Side-chain replacements in a minibinder against a biotin carboxyl carrier protein

The target was the biotin carboxyl carrier protein subunit of acetyl-CoA carboxylase from a Bacteroidales bacterium, or possibly one domain of it. The site lay on strands and connecting loops in the N-terminal half of the chain.

Target sequence: MEPKKFIAVDKGSMQEYCFEIDKKGEILINGQKCEVEFTHNKSGLTFIHLAGKKYIIEIVSNDQNNYELLINGNSYTFSLETPLSLEKLKKKIEEEKQSTTYLIKAPMPGTILEVNVEEEQAVNLGETTLILEAMKMENAITSEHTGTVTRVFIKKGDIISKNDPLIEIEKNTIL

Starting minibinder, 72 residues: SDEELEEMLRRAQQSGDLEAFAREFMRYLEEREIEIDYDNLEDPANRVLRFFLIILVGAYLYRRERGEDDNQ

All structures and binding outcomes were computational estimates, and none was measured. In the starting model, binder helix 3 lay along the target strands, with helix 2 alongside. Each variant was made from, and compared with, the parent sequence, meaning the best binder so far.

The first variant, I54G with L61I, was predicted to weaken binding greatly. On helix 3, Ile54 had rested against target Asp10, Tyr17, Tyr76 and Phe78, whereas glycine hardly reached this patch. Residue 61 kept target Tyr67 but exchanged Leu69 for Leu80, and the binder shifted. Leaving the aromatic patch uncovered was a likely cost.

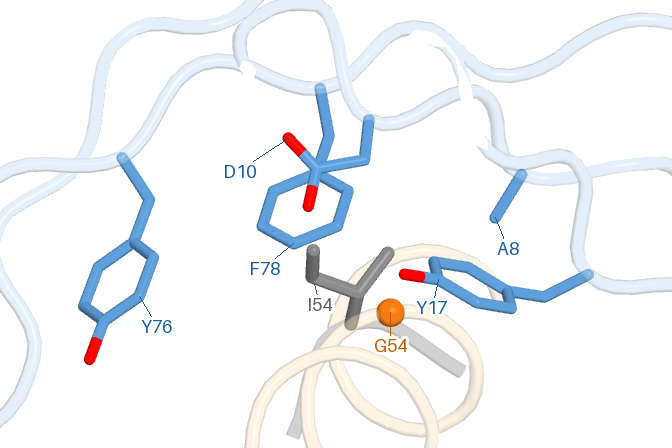
I54G, with the old residue in gray, the new in orange, and target Ala8, Asp10, Tyr17, Tyr76 and Phe78 in blue. These views use one predicted model apiece and draw its polar contacts as dashes; the text counts only contacts that most of the models share.

Pairing Q14E with I54G was predicted to be deleterious. Residue 14, on helix 1, kept its backbone hydrogen bond to target Asn30, while Gly54 again gave up the aromatic packing. The shared glycine, also a poor helix former, was the probable cause, although it was never tried alone.

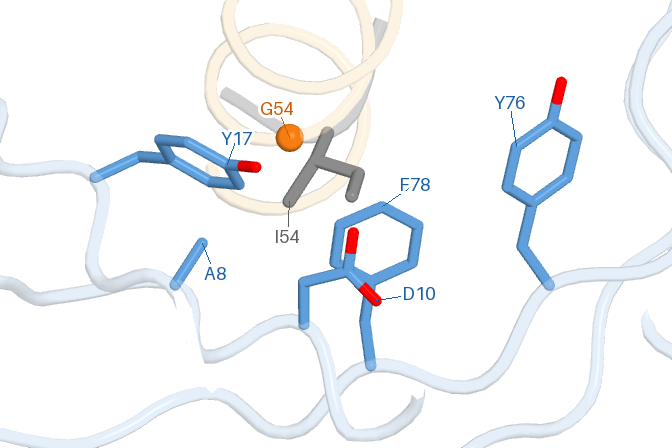
I54G beside target Asp10, Tyr17, Tyr76 and Phe78.

M26F with A59I was predicted to strengthen binding. On helix 2, Met26 had met target Lys53, and phenylalanine added Leu50 and Ala51. On helix 3, Ile59 kept alanine's contacts with target Phe19 and Ile27 and extended to Val36 and Phe38. Both covered more nonpolar surface, so either could have contributed. This variant became the parent sequence.

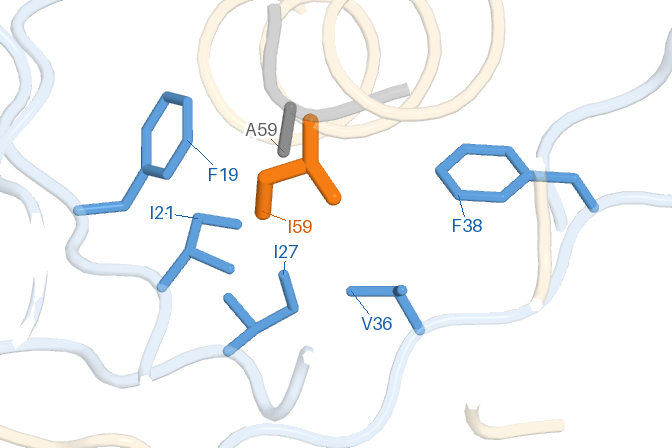
A59I among target Phe19, Ile27, Val36 and Phe38.

The variant carrying E19H and F26W was far inferior by the score. His19 kept a hydrogen bond to the backbone of target Ala51 and added another to that of Glu35. Trp26 left target Leu50 and Ala51 and hydrogen-bonded to Tyr55. Meanwhile, binder Ile54 lost target Tyr76, and binder Ile55 lost target Phe19 and Ile29, which may have outweighed the new polar contacts.

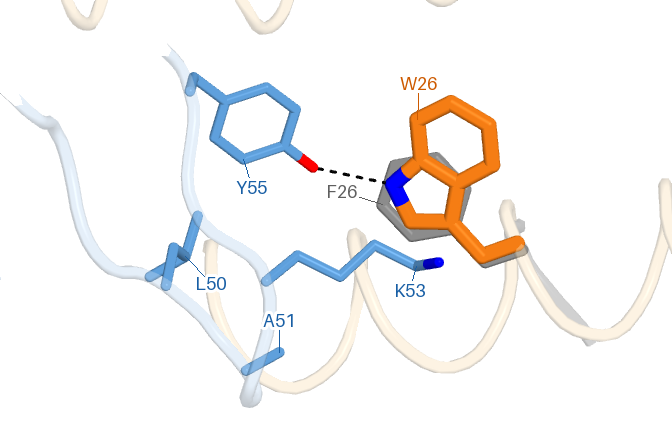
F26W with target Leu50, Ala51, Lys53 and Tyr55.

S15Y and V57M together were predicted to diminish binding. Loop residue 15 only grazed the target as either serine or tyrosine. Met57 met the same target residues as valine had: Ile48, Ile57, Leu69, Ile71 and Phe78. The longer side chain thus found no new partner, and binder Tyr60 lost its hydrogen bond to target Thr46.

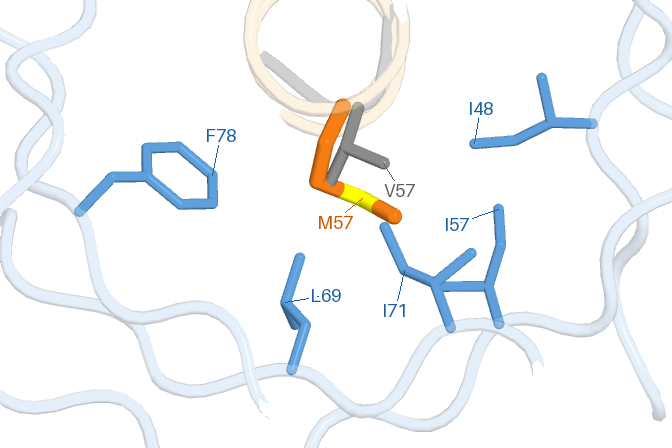
V57M among target Ile48, Ile57, Leu69, Ile71 and Phe78.

Combining S15A with F51V was predicted to be damaging. Ala15 gained a backbone hydrogen bond to target Asn30, and Val51 still touched target Tyr17. Farther along helix 3, however, Ile55 parted from target Phe19, and binder Val57 from target Ile48 and Ile57, suggesting a less closely seated helix.

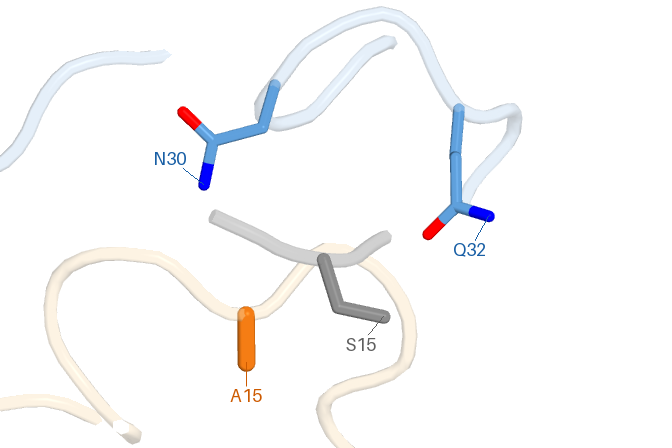
S15A near target Asn30 and Gln32.

E19A with R23N, both on helix 2, was inferior by the score. Glu19 had leaned on target Leu50 and hydrogen-bonded to the backbone of Ala51, and alanine did neither. Asn23 preserved arginine's contact with target Ala51, so the visible loss lay at position 19.

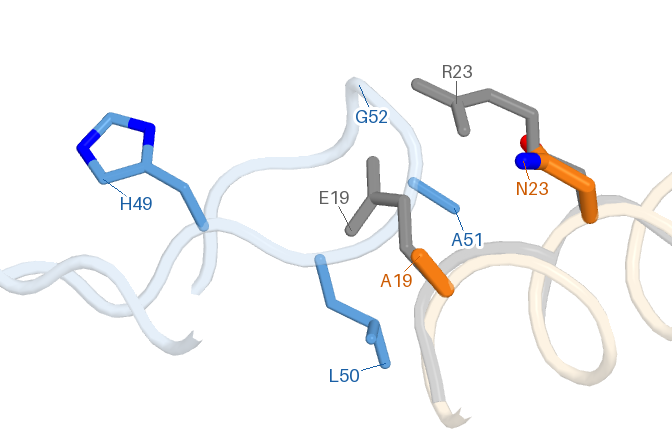
E19A and R23N beside target His49, Leu50, Ala51 and Gly52.

F52W plus I55L was predicted to weaken binding. The binder adopted a different orientation, in which residue 52 moved from target Leu50 to Ile21, Gly25 and Ile27, and residue 55 from target Tyr17, Phe19 and Ile29 to Ile48, Ile57 and Ile59. Both replacements were chemically conservative, which suggested that shape mattered as well as hydrophobicity.

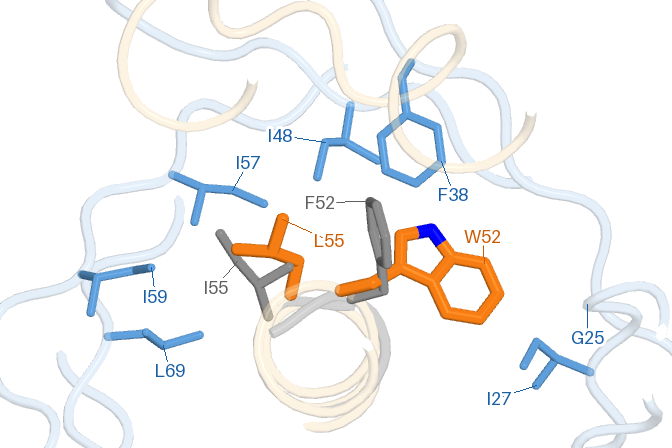
I55L and F52W, with the old binder laid onto the new pose, near target Gly25, Ile27, Ile48, Ile57 and Ile59.

The reversion F26M, together with L49F, was predicted to be strongly deleterious. Phe26 had covered target Leu50, Ala51 and Lys53, while binder Leu49 had only brushed target Tyr55. The variant could not be placed reliably on the target, so no new contacts could explain the result.

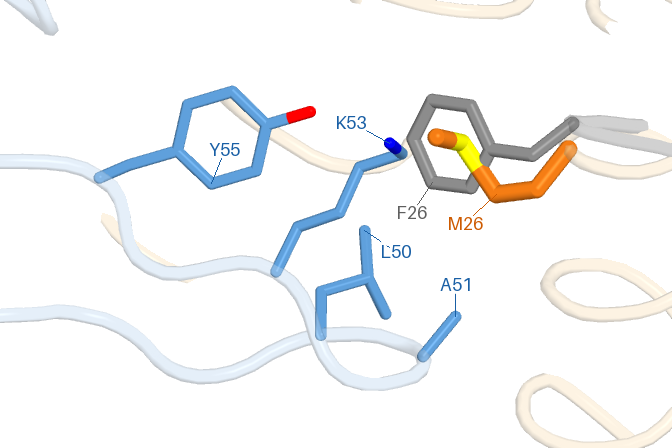
F26M, with the variant laid onto the earlier design's pose, near target Leu50, Ala51, Lys53 and Tyr55.

F26N with R63W was predicted to diminish binding sharply. Asn26 hydrogen-bonded to target Lys53 but gave up the ring's contacts with Leu50 and Ala51. Trp63 kept target Ile27 and added Phe38. Binder Arg23 also lost target Ala51, and binder Ile55 lost target Phe19 and Ile29, so reduced nonpolar packing was a plausible cause.

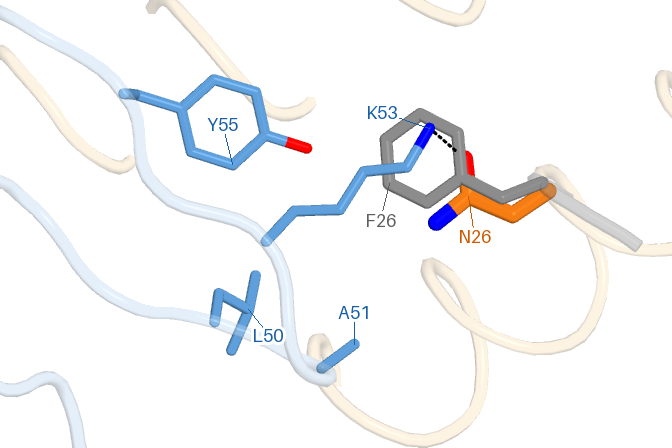
F26N beside target Leu50, Ala51, Lys53 and Tyr55.

The pair R23Q and G58P was predicted to be severely damaging. Gln23 stayed against target Ala51. Pro58 pressed on target Phe19 and Leu80, which glycine had scarcely reached, but neighboring binder Val57 lost target Ile48, Ile57 and Ile71. Proline lacks the amide hydrogen used in helical hydrogen bonds and probably distorted helix 3.

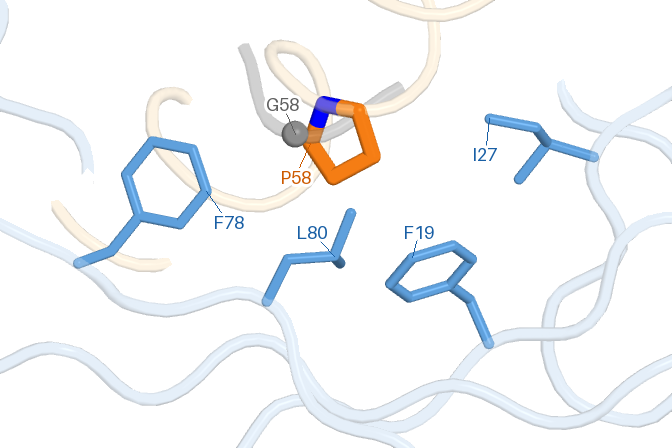
G58P among target Phe19, Ile27, Phe78 and Leu80.

F21A with L41P was superior by the score. Residue 21 had no consistent target partner before or after. Pro41, in a binder loop, kept leucine's contact with target Gly12 and added Ser13. Binder Arg47 gained packing and a hydrogen bond with target Gln15, although binder Ile59 lost target Phe38. Proline may have steadied the loop, but an indirect effect of Ala21 remained possible. Both replacements entered the parent sequence.

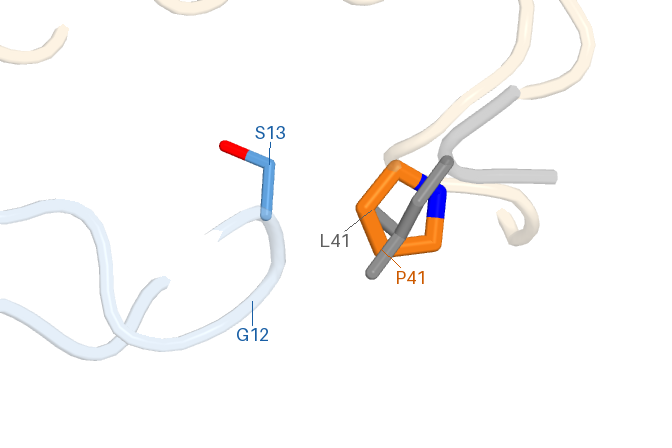
L41P beside target Gly12 and Ser13.

G16L with L61M was predicted to be deleterious. The binder shifted, taking loop residue 16 from the fringe of target Ile29, Gln32 and Lys33 to His40. Residue 61 kept target Phe78 but left Tyr67 for Asp10, Tyr17 and Tyr76. Binder Leu18 and Ile55 both lost target Ile29, and the new contacts apparently did not compensate.

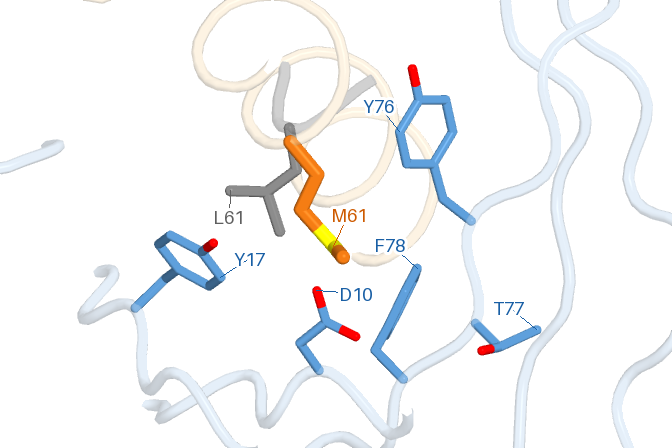
L61M, with the old binder laid onto the new pose, near target Asp10, Tyr17, Tyr76 and Phe78.

Together, R50K and R63E were predicted to weaken binding markedly. Lys50 retained arginine's salt bridge to target Asp10 and its contact with Tyr76. Glu63 lost target Ile27 and only skimmed Phe38. Elsewhere, binder Pro41 lost target Gly12, and binder Arg47 lost target Gln15. Either the altered reach at 50 or the charge reversal at 63 could have been responsible.

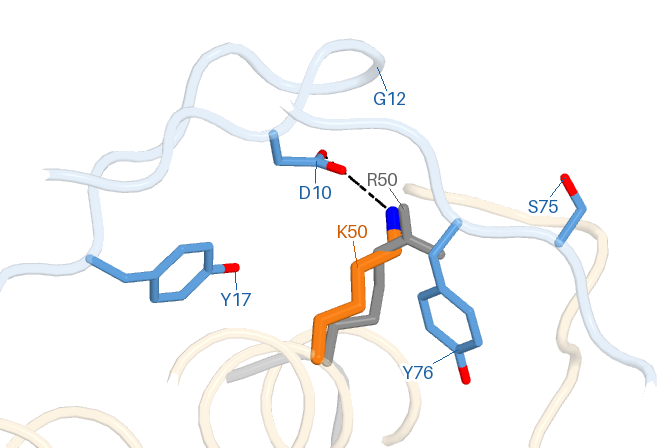
R50K with target Asp10, Gly12, Tyr17 and Tyr76.

S1G with Y62R was predicted to boost binding. Residue 1 made no lasting target contact in either form. Tyr62 had lain against target Phe6 and Ile21, whereas arginine met Phe6, Phe19 and Leu80, and binder Ile59 regained target Phe38. Arginine's long, flexible stem may have fitted this nonpolar surface more easily than a rigid ring. Both replacements were carried into the parent sequence.

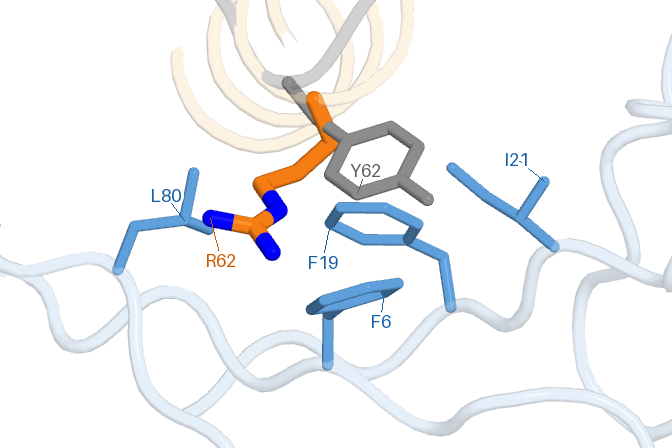
Y62R among target Phe6, Phe19, Ile21 and Leu80.

I55V with Y60F was inferior by the score. Val55 kept target Tyr17 but no longer reached Phe19 or Ile29. Phe60 stayed against target Phe38 and Thr46 but, lacking the hydroxyl, lost the hydrogen bond to Thr46. Either loss could have mattered, despite a new contact between binder Leu53 and target Tyr76. The parent sequence was retained.

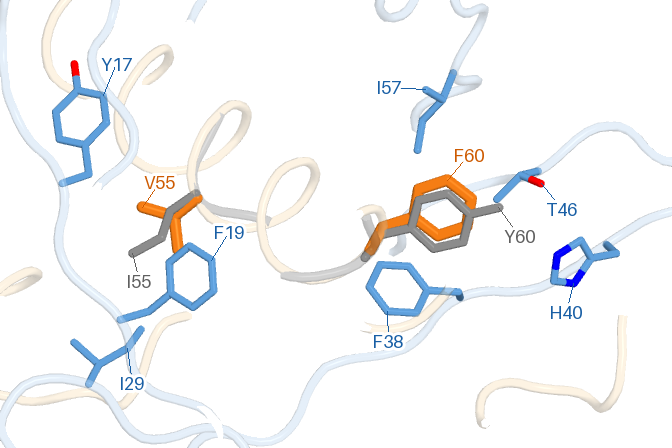
Y60F and I55V with target Tyr17, Phe19, Ile29, Phe38 and Thr46.

The best design overall carried S1G, F21A, M26F, L41P, A59I and Y62R. It was far superior to the starting design by the score, and its interface was predicted with confidence.

Final sequence: GDEELEEMLRRAQQSGDLEAAAREFFRYLEEREIEIDYDNPEDPANRVLRFFLIILVGIYLRRRERGEDDNQ

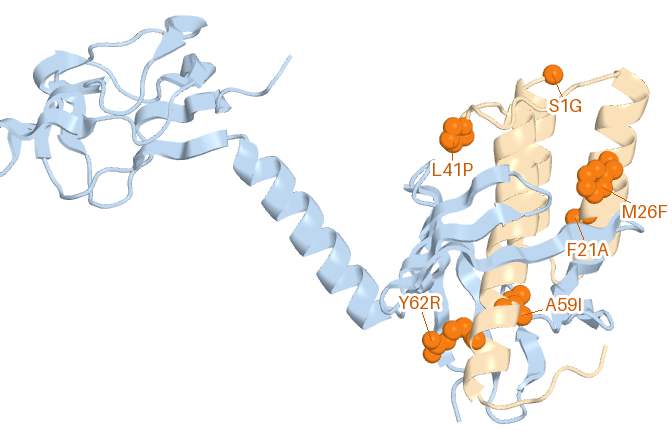
The final complex, with the target in pale blue, the binder in pale orange, and side chains that differ from the start as orange spheres.

Taken together, the predictions favored an unbroken helix 3 with a closely fitted hydrophobic face. This meant Ile54 on target Tyr17, Tyr76 and Phe78, Ile55 reaching target Phe19 and Ile29, Leu56 and Val57 around target Ile48, and Ile59 extending to target Val36 and Phe38. Around that core, the favored binder had Phe26 by target Ala51 and Lys53, proline in the loop at 41, and long arginine side chains at 62 and 63. Its polar anchors included Glu19 to the backbone of target Ala51, Arg47 to target Gln15, Arg50 to target Asp10, and Tyr60 to target Thr46.

Because replacements came in pairs, these individual preferences remained inferences. The predictions disfavored variants that shortened binder residues 19, 51, 54 or 55, put proline at 58, made residue 63 acidic, or exchanged Phe26 for tryptophan, asparagine or methionine. Added bulk or a new hydrogen bond generally did not pay when the central packing of helix 3 was lost.